Binder mutations against a bacterial GIY-YIG domain-containing protein

A tyrosine on one of the target's strands was the landmark of this site, with basic and nonpolar residues on the surrounding helices. The target was a bacterial GIY-YIG domain-containing protein, possibly a single domain of it, and the binder was a 90-residue minibinder. All structures and mutational effects described here came from computation, and none was measured.

Target sequence: MYFVYVLLSLKDKKFYIGFTYNVEKRLEQHNNGESKSTRPRRPFELVYYEGFKYKGDAINQELFYKSSQGRRMLKSRLKTVIERDKSTRGAGVANRNRL

Starting binder: QNSEELFTPPDIDDLANILMEYGGLPDEKAAKFMMNPFGFFSNEELISIFEEAYEPVKKKLKKAKNKSLKEELKSIKELLEEMIEKLKAQ

Structure prediction before any mutation:
Amino acid sequence: MYFVYVLLSLKDKKFYIGFTYNVEKRLEQHNNGESKSTRPRRPFELVYYEGFKYKGDAINQELFYKSSQGRRMLKSRLKTVIERDKSTRGAGVANRNRL
Amino acid sequence: QNSEELFTPPDIDDLANILMEYGGLPDEKAAKFMMNPFGFFSNEELISIFEEAYEPVKKKLKKAKNKSLKEELKSIKELLEEMIEKLKAQ
């Protein structure tokens, strides 16, 4: 099984979208600093994932979520996560770095 | 030819995310890269892809004012440098 997963960076409040065959292990790898590119963005929270039997289908879905249309759809599906961040941030602090 | 030490499956996805964000990997090439970068691209093509992302990352790092953003861009810059060096050594 191949998984497309979505993390929320608790530092910058932006999503990280990727694929893996083990979501729990991959979340630990990101939070342990084992990925150089995401190390400064720790800690991460897992907020969504989907399972696919075939790698190509997972990649296609990952690419969709990284498109403008896919990002809008993902934000629409994760409204609770987004509203939580807006209420905890308050007015005046905006995270300008987006995936 | 590729080496497993260069690109493991988790690293391939992380690299694809960087390359797509900074312009080294256009949409039509992104699926091929995520599936099998050494199967679809020569070393010269991969070097070009990494270098195209490297230049914007360098420029953004020089202009970054936020400390957290600077740290992120520095980590990305160093990773791209490492990958380019390893590909050229092949």

Binder helix 1 lay against that tyrosine, Y16, and target R26. Helix 2 met target K55, I59 and L63, while helix 4 reached target K11, K36 and R41. Each mutant was built from and compared with the template, the best design up to that point.

Mutant 1. D to T at position 14 was predicted to destabilize the complex strongly. In helix 1, the aspartate had hydrogen-bonded to target Y16 and S35 and formed a salt bridge with target R26. The mutant could not be placed reliably, perhaps because neutral threonine left that arginine without its charged partner.

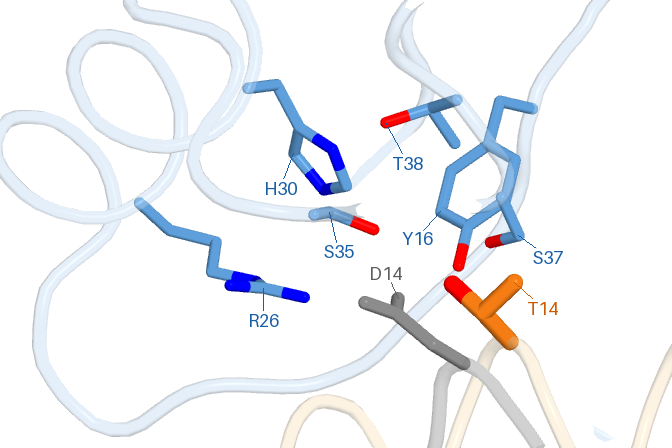
D to T at binder position 14, overlaid on the template's pose near target Y16, R26 and S35, with the old side chain gray, the new one orange and target residues blue. These views use one predicted model apiece and draw its polar contacts as dashes; the description keeps to bonds found in a majority of the models.

Mutant 2. Changing E to D at position 71 left predicted stability essentially unchanged, and the template stayed. The shorter acid in helix 4 lost the salt bridge to target K11 and only grazed target P40. Either that bridge mattered little, or a new contact between binder L79 and target K36 compensated.

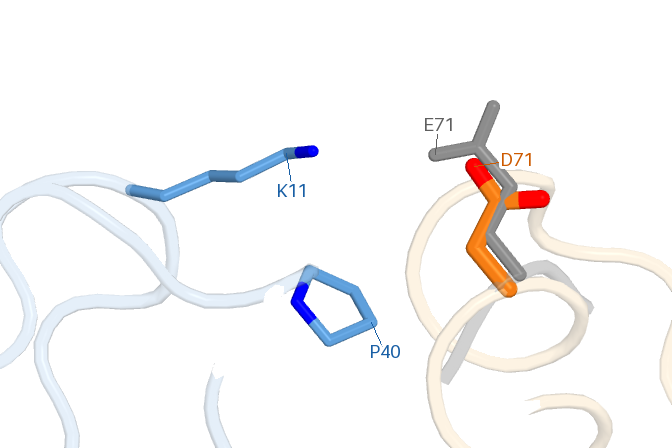
E to D at binder position 71, with target K11 and P40.

Mutant 3. P to L at position 10 was predicted to stabilize the complex and gave a new template. Proline had rested on target R26, with a backbone hydrogen bond to it. Leucine lost that bond but covered target Q29, E34 and S35 as well as R26, probably burying more surface. Meanwhile, the R26 salt bridge passed from binder D14 to binder D13, which also gained a hydrogen bond to target Y5.

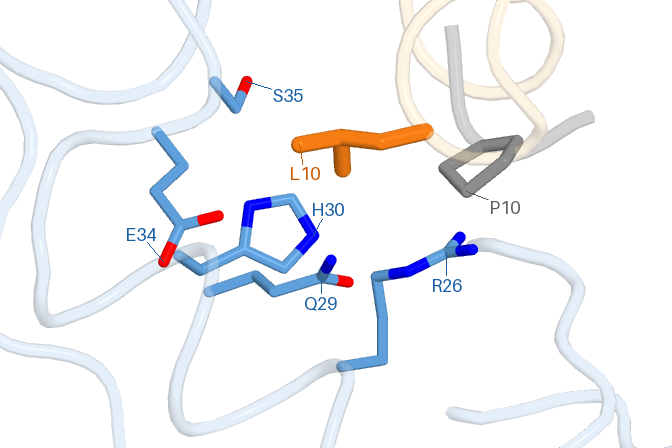
P to L at binder position 10, with target R26, Q29, E34 and S35.

Mutant 4. E to D at position 21 and L to F at position 79 together were predicted to stabilize the complex, and both were kept. Residue 21 gave up its contact with target N97, while residue 79 in helix 4 stayed against target K36. An aromatic ring can cover a lysine's hydrocarbon stem well, but neither mutation was tested alone.

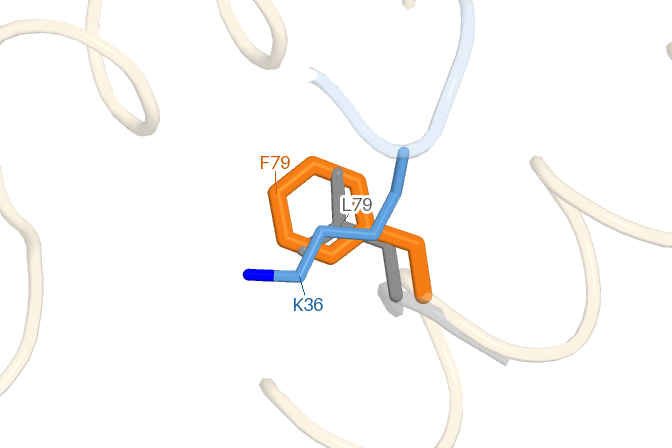
L to F at binder position 79, with target K36.

Mutant 5. With N to Y at position 17, the complex was predicted to be far less stable. The asparagine in helix 1 had hydrogen-bonded to target Y16, K66 and the backbone of I17. Tyrosine packed against these residues and retained the backbone bond, but lost the bonds to Y16 and K66. Extra bulk apparently could not replace a well-placed amide.

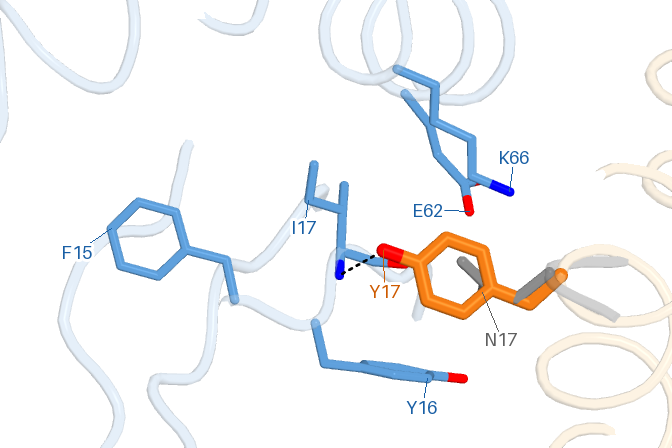
N to Y at binder position 17, with target Y16, I17 and K66.

Mutant 6. S to Q at position 68, in helix 4, was predicted to stabilize the complex and was carried forward. Serine had hardly reached target K11, whereas the longer glutamine lay against it and hydrogen-bonded to target D12. The added reach seemed to outweigh the loss of binder E71's salt bridge to that lysine.

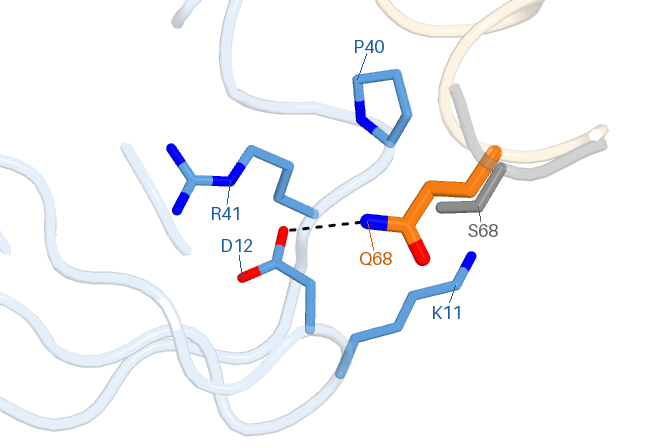
S to Q at binder position 68, with target K11 and D12.

Mutant 7. Pairing D to T at position 13 with I to L at position 76 was predicted to destabilize the complex greatly. Threonine kept a hydrogen bond to the backbone of target F19 but lost the aspartate's bonds to target Y5 and R26. Residue 76 remained on target S37, making position 13 the likelier cause.

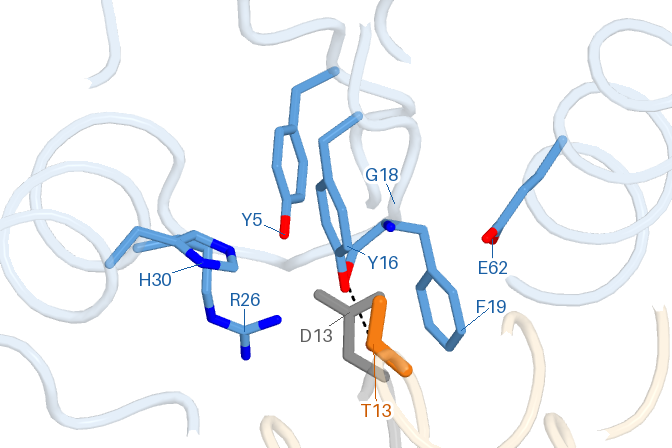
D to T at binder position 13, with target Y5, F19 and R26.

Mutant 8. For D to K at position 14, the prediction was severe destabilization. By then the aspartate hydrogen-bonded to target S35, S37 and the backbone of K36. No dependable pose emerged with lysine, whose length and positive charge probably suited this tight, basic neighborhood poorly.

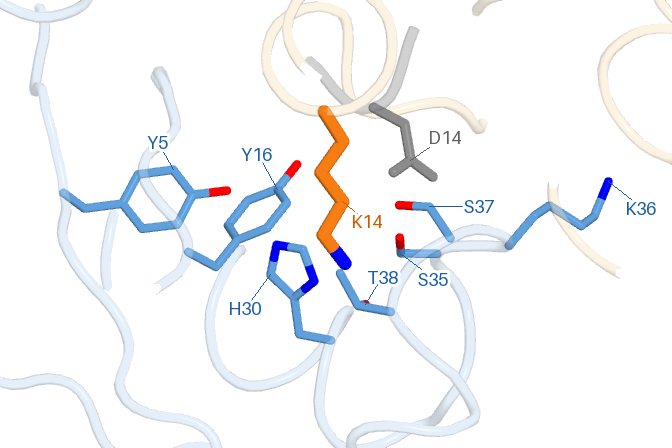
D to K at binder position 14, overlaid on the template's pose near target S35, K36 and S37.

Mutant 9. N to M at position 17, combined with A to V at position 30, was predicted to destabilize the complex. Methionine still lay against target Y16 and K66 but made none of asparagine's hydrogen bonds. In helix 2, valine packed more closely on target L63, though binder M34 lost contact there. The missing polar bonds were a plausible cause.

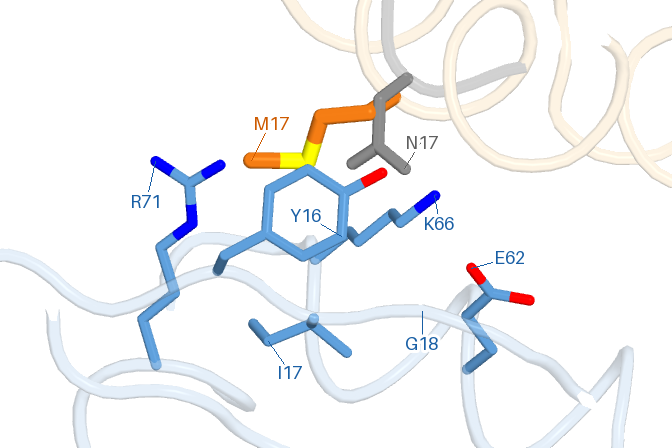
N to M at binder position 17, with target Y16, I17 and K66.

Mutant 10. N to G at position 17 plus E to D at position 82 was predicted to destabilize the complex heavily. Glycine, which lacks a side chain and tends to weaken helices, kept only a faint contact with target K66. The shorter acid in helix 4 lost its salt bridge to target K36. Either loss could have contributed.

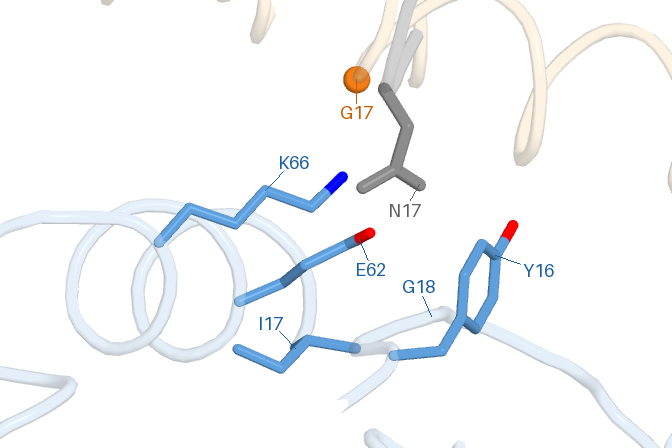
N to G at binder position 17, with target Y16, I17 and K66.

Mutant 11. When N to Y at position 17 accompanied E to D at position 82, predicted stability fell sharply. No reliable pose showed what replaced the asparagine's hydrogen bonds or the glutamate's bridge to target K36. Tyrosine had already been costly alone, so the role of position 82 remained unclear.

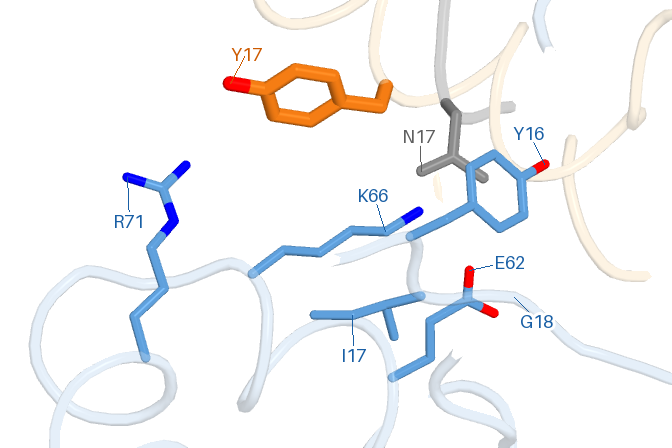
N to Y at binder position 17, overlaid on the template's pose near target Y16, I17 and K66.

Mutant 12. D to T at position 14 with E to Q at position 71 was predicted to stabilize the complex, and the pair entered the template. Threonine traded the aspartate's hydrogen bonds for light contacts around target S35 and S37, and glutamine only brushed target P40. These weaker contacts did not explain the gain. Elsewhere, binder D13 gained a hydrogen bond to target Y16, while binder Q68 and S75 engaged P40. Unlike in mutant 1, D13 already paired with target R26, which may have made the charge at position 14 dispensable.

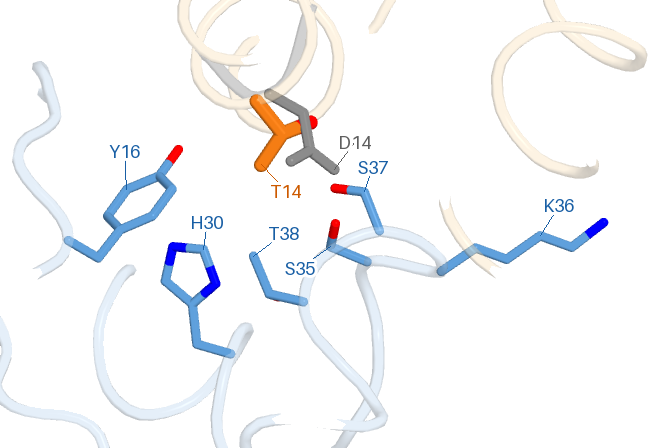
D to T at binder position 14, with target Y16, S35 and S37.

Mutant 13. S to T at position 75 and F to N at position 79 were jointly predicted to destabilize the complex severely. Serine had sat against target P40, and phenylalanine against target K36 and S37. The mutant had no trustworthy pose. Losing the ring's broad surface or crowding P40 with a branched side chain could each have been responsible.

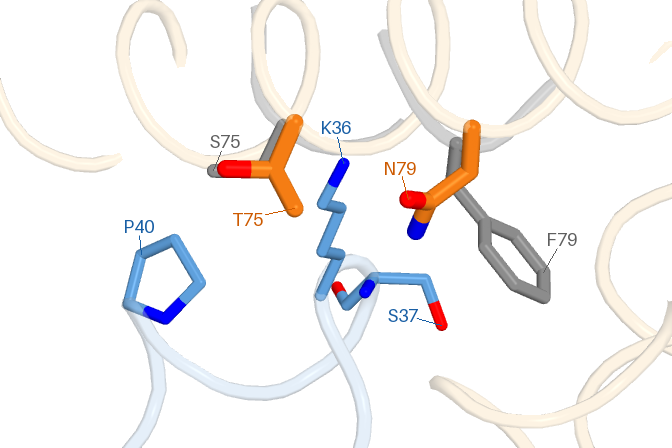
S to T at binder position 75 and F to N at position 79, overlaid on the template's pose near target K36, S37 and P40.

Mutant 14. L to Y at position 10 alongside N to V at position 17 gave a complex predicted to be much less stable. The binder shifted to another pose, in which tyrosine had no consistent target contact and valine met target F19 and I59. Both the leucine's packing and the asparagine's hydrogen bonds were gone, so their costs could not be separated.

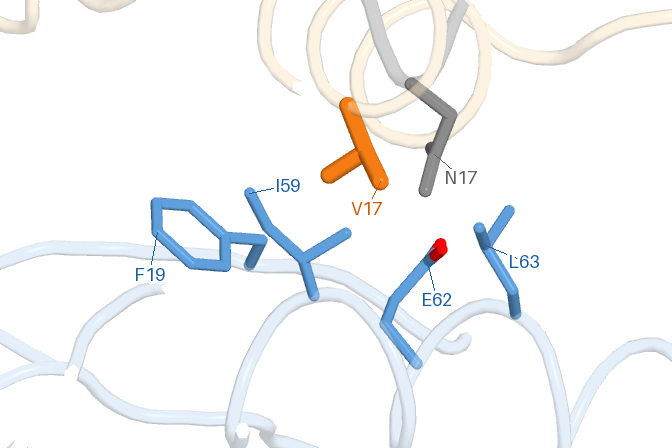
N to V at binder position 17, with the old binder overlaid on the new pose near target F19 and I59.

Mutant 15. On its own, D to T at position 13 was predicted to destabilize the complex strongly. The aspartate had linked target Y5, Y16 and R26 through hydrogen bonds and a salt bridge, and with threonine the binder's placement became uncertain. The carboxylate appeared valuable despite the like charge of target E62 nearby.

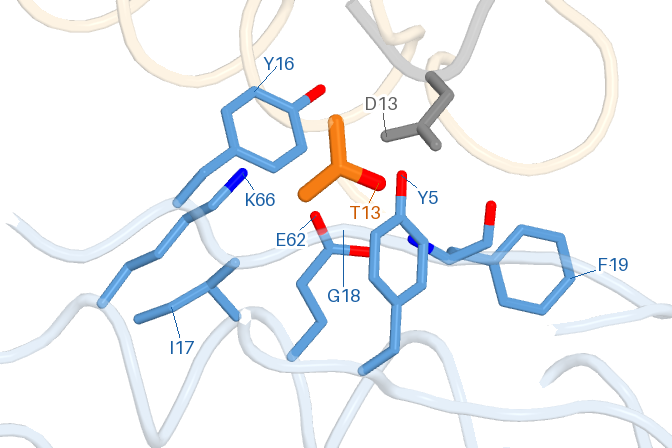
D to T at binder position 13, overlaid on the template's pose near target Y5, Y16 and E62.

Mutant 16. Introducing N to Q at position 17 and I to R at position 18 was predicted to cause a large destabilization, and no convincing pose was found. Glutamine kept the amide but may have been too long for the bonds to target Y16, I17 and K66. Arginine replaced a residue that had skimmed target S37, and could have been repelled by nearby basic residues.

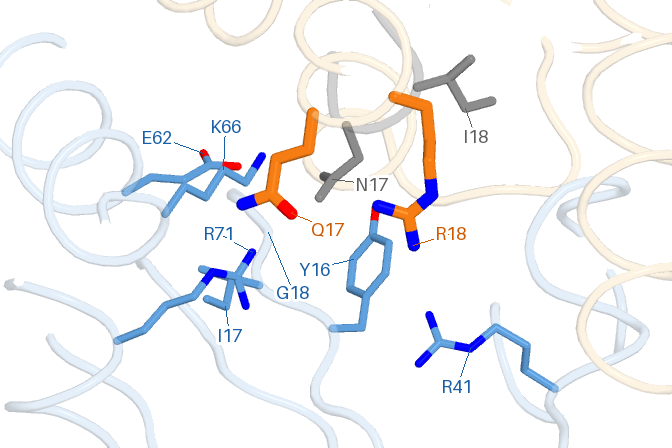
N to Q at binder position 17 and I to R at position 18, overlaid on the template's pose near target Y16, R41 and K66.

Mutant 17. D to S at position 13 was predicted to destabilize the complex greatly. Serine made only glancing contacts with target Y5, Y16 and R26, losing the hydrogen bonds and salt bridge. As with threonine, a hydroxyl seemed unable to substitute for the carboxylate.

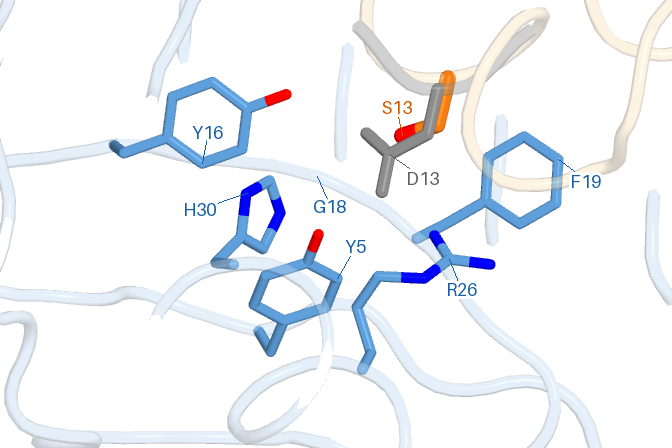
D to S at binder position 13, with target Y5, Y16 and R26.

The best design was mutant 12, predicted to form a far more stable complex than the starting binder, with a confidently modelled interface. It carried L10, T14, D21, Q68, Q71 and F79 as its changes.

Final binder: QNSEELFTPLDIDTLANILMDYGGLPDEKAAKFMMNPFGFFSNEELISIFEEAYEPVKKKLKKAKNKQLKQELKSIKEFLEEMIEKLKAQ

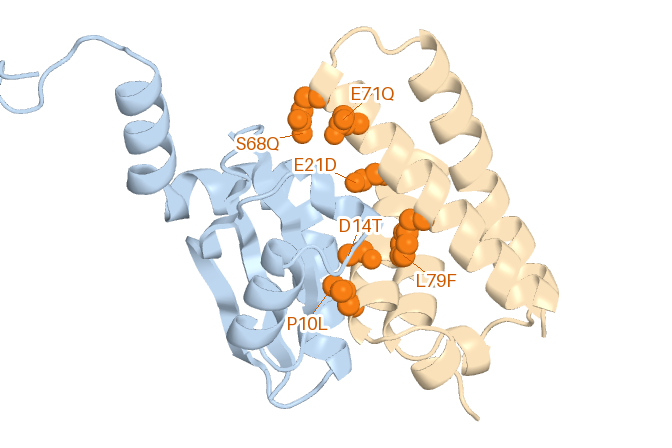
The final complex, with the target pale blue, the binder pale orange and side chains that differ from the start as orange spheres.

The predictions favored a precise polar core on binder helix 1: aspartate at position 13 for target Y5, Y16 and R26, and asparagine at position 17 for target Y16, K66 and the I17 backbone. Every mutant that replaced either fared worse. Around this core, they favored leucine at position 10 against target R26 and its neighbors, and the longer polar glutamine at position 68 near target K11 and P40. Phenylalanine at position 79 and glutamate at position 82, both on target K36, were supported only by paired mutations. Binder M20, M34 and M35 supplied nonpolar packing across target I59 and L63 but were never varied.

The predictions argued against hydroxyl residues at position 13, replacements for asparagine at position 17 and lysine at position 14. Threonine at position 14 was tolerated only alongside Q71, in a template where binder D13 already held target R26.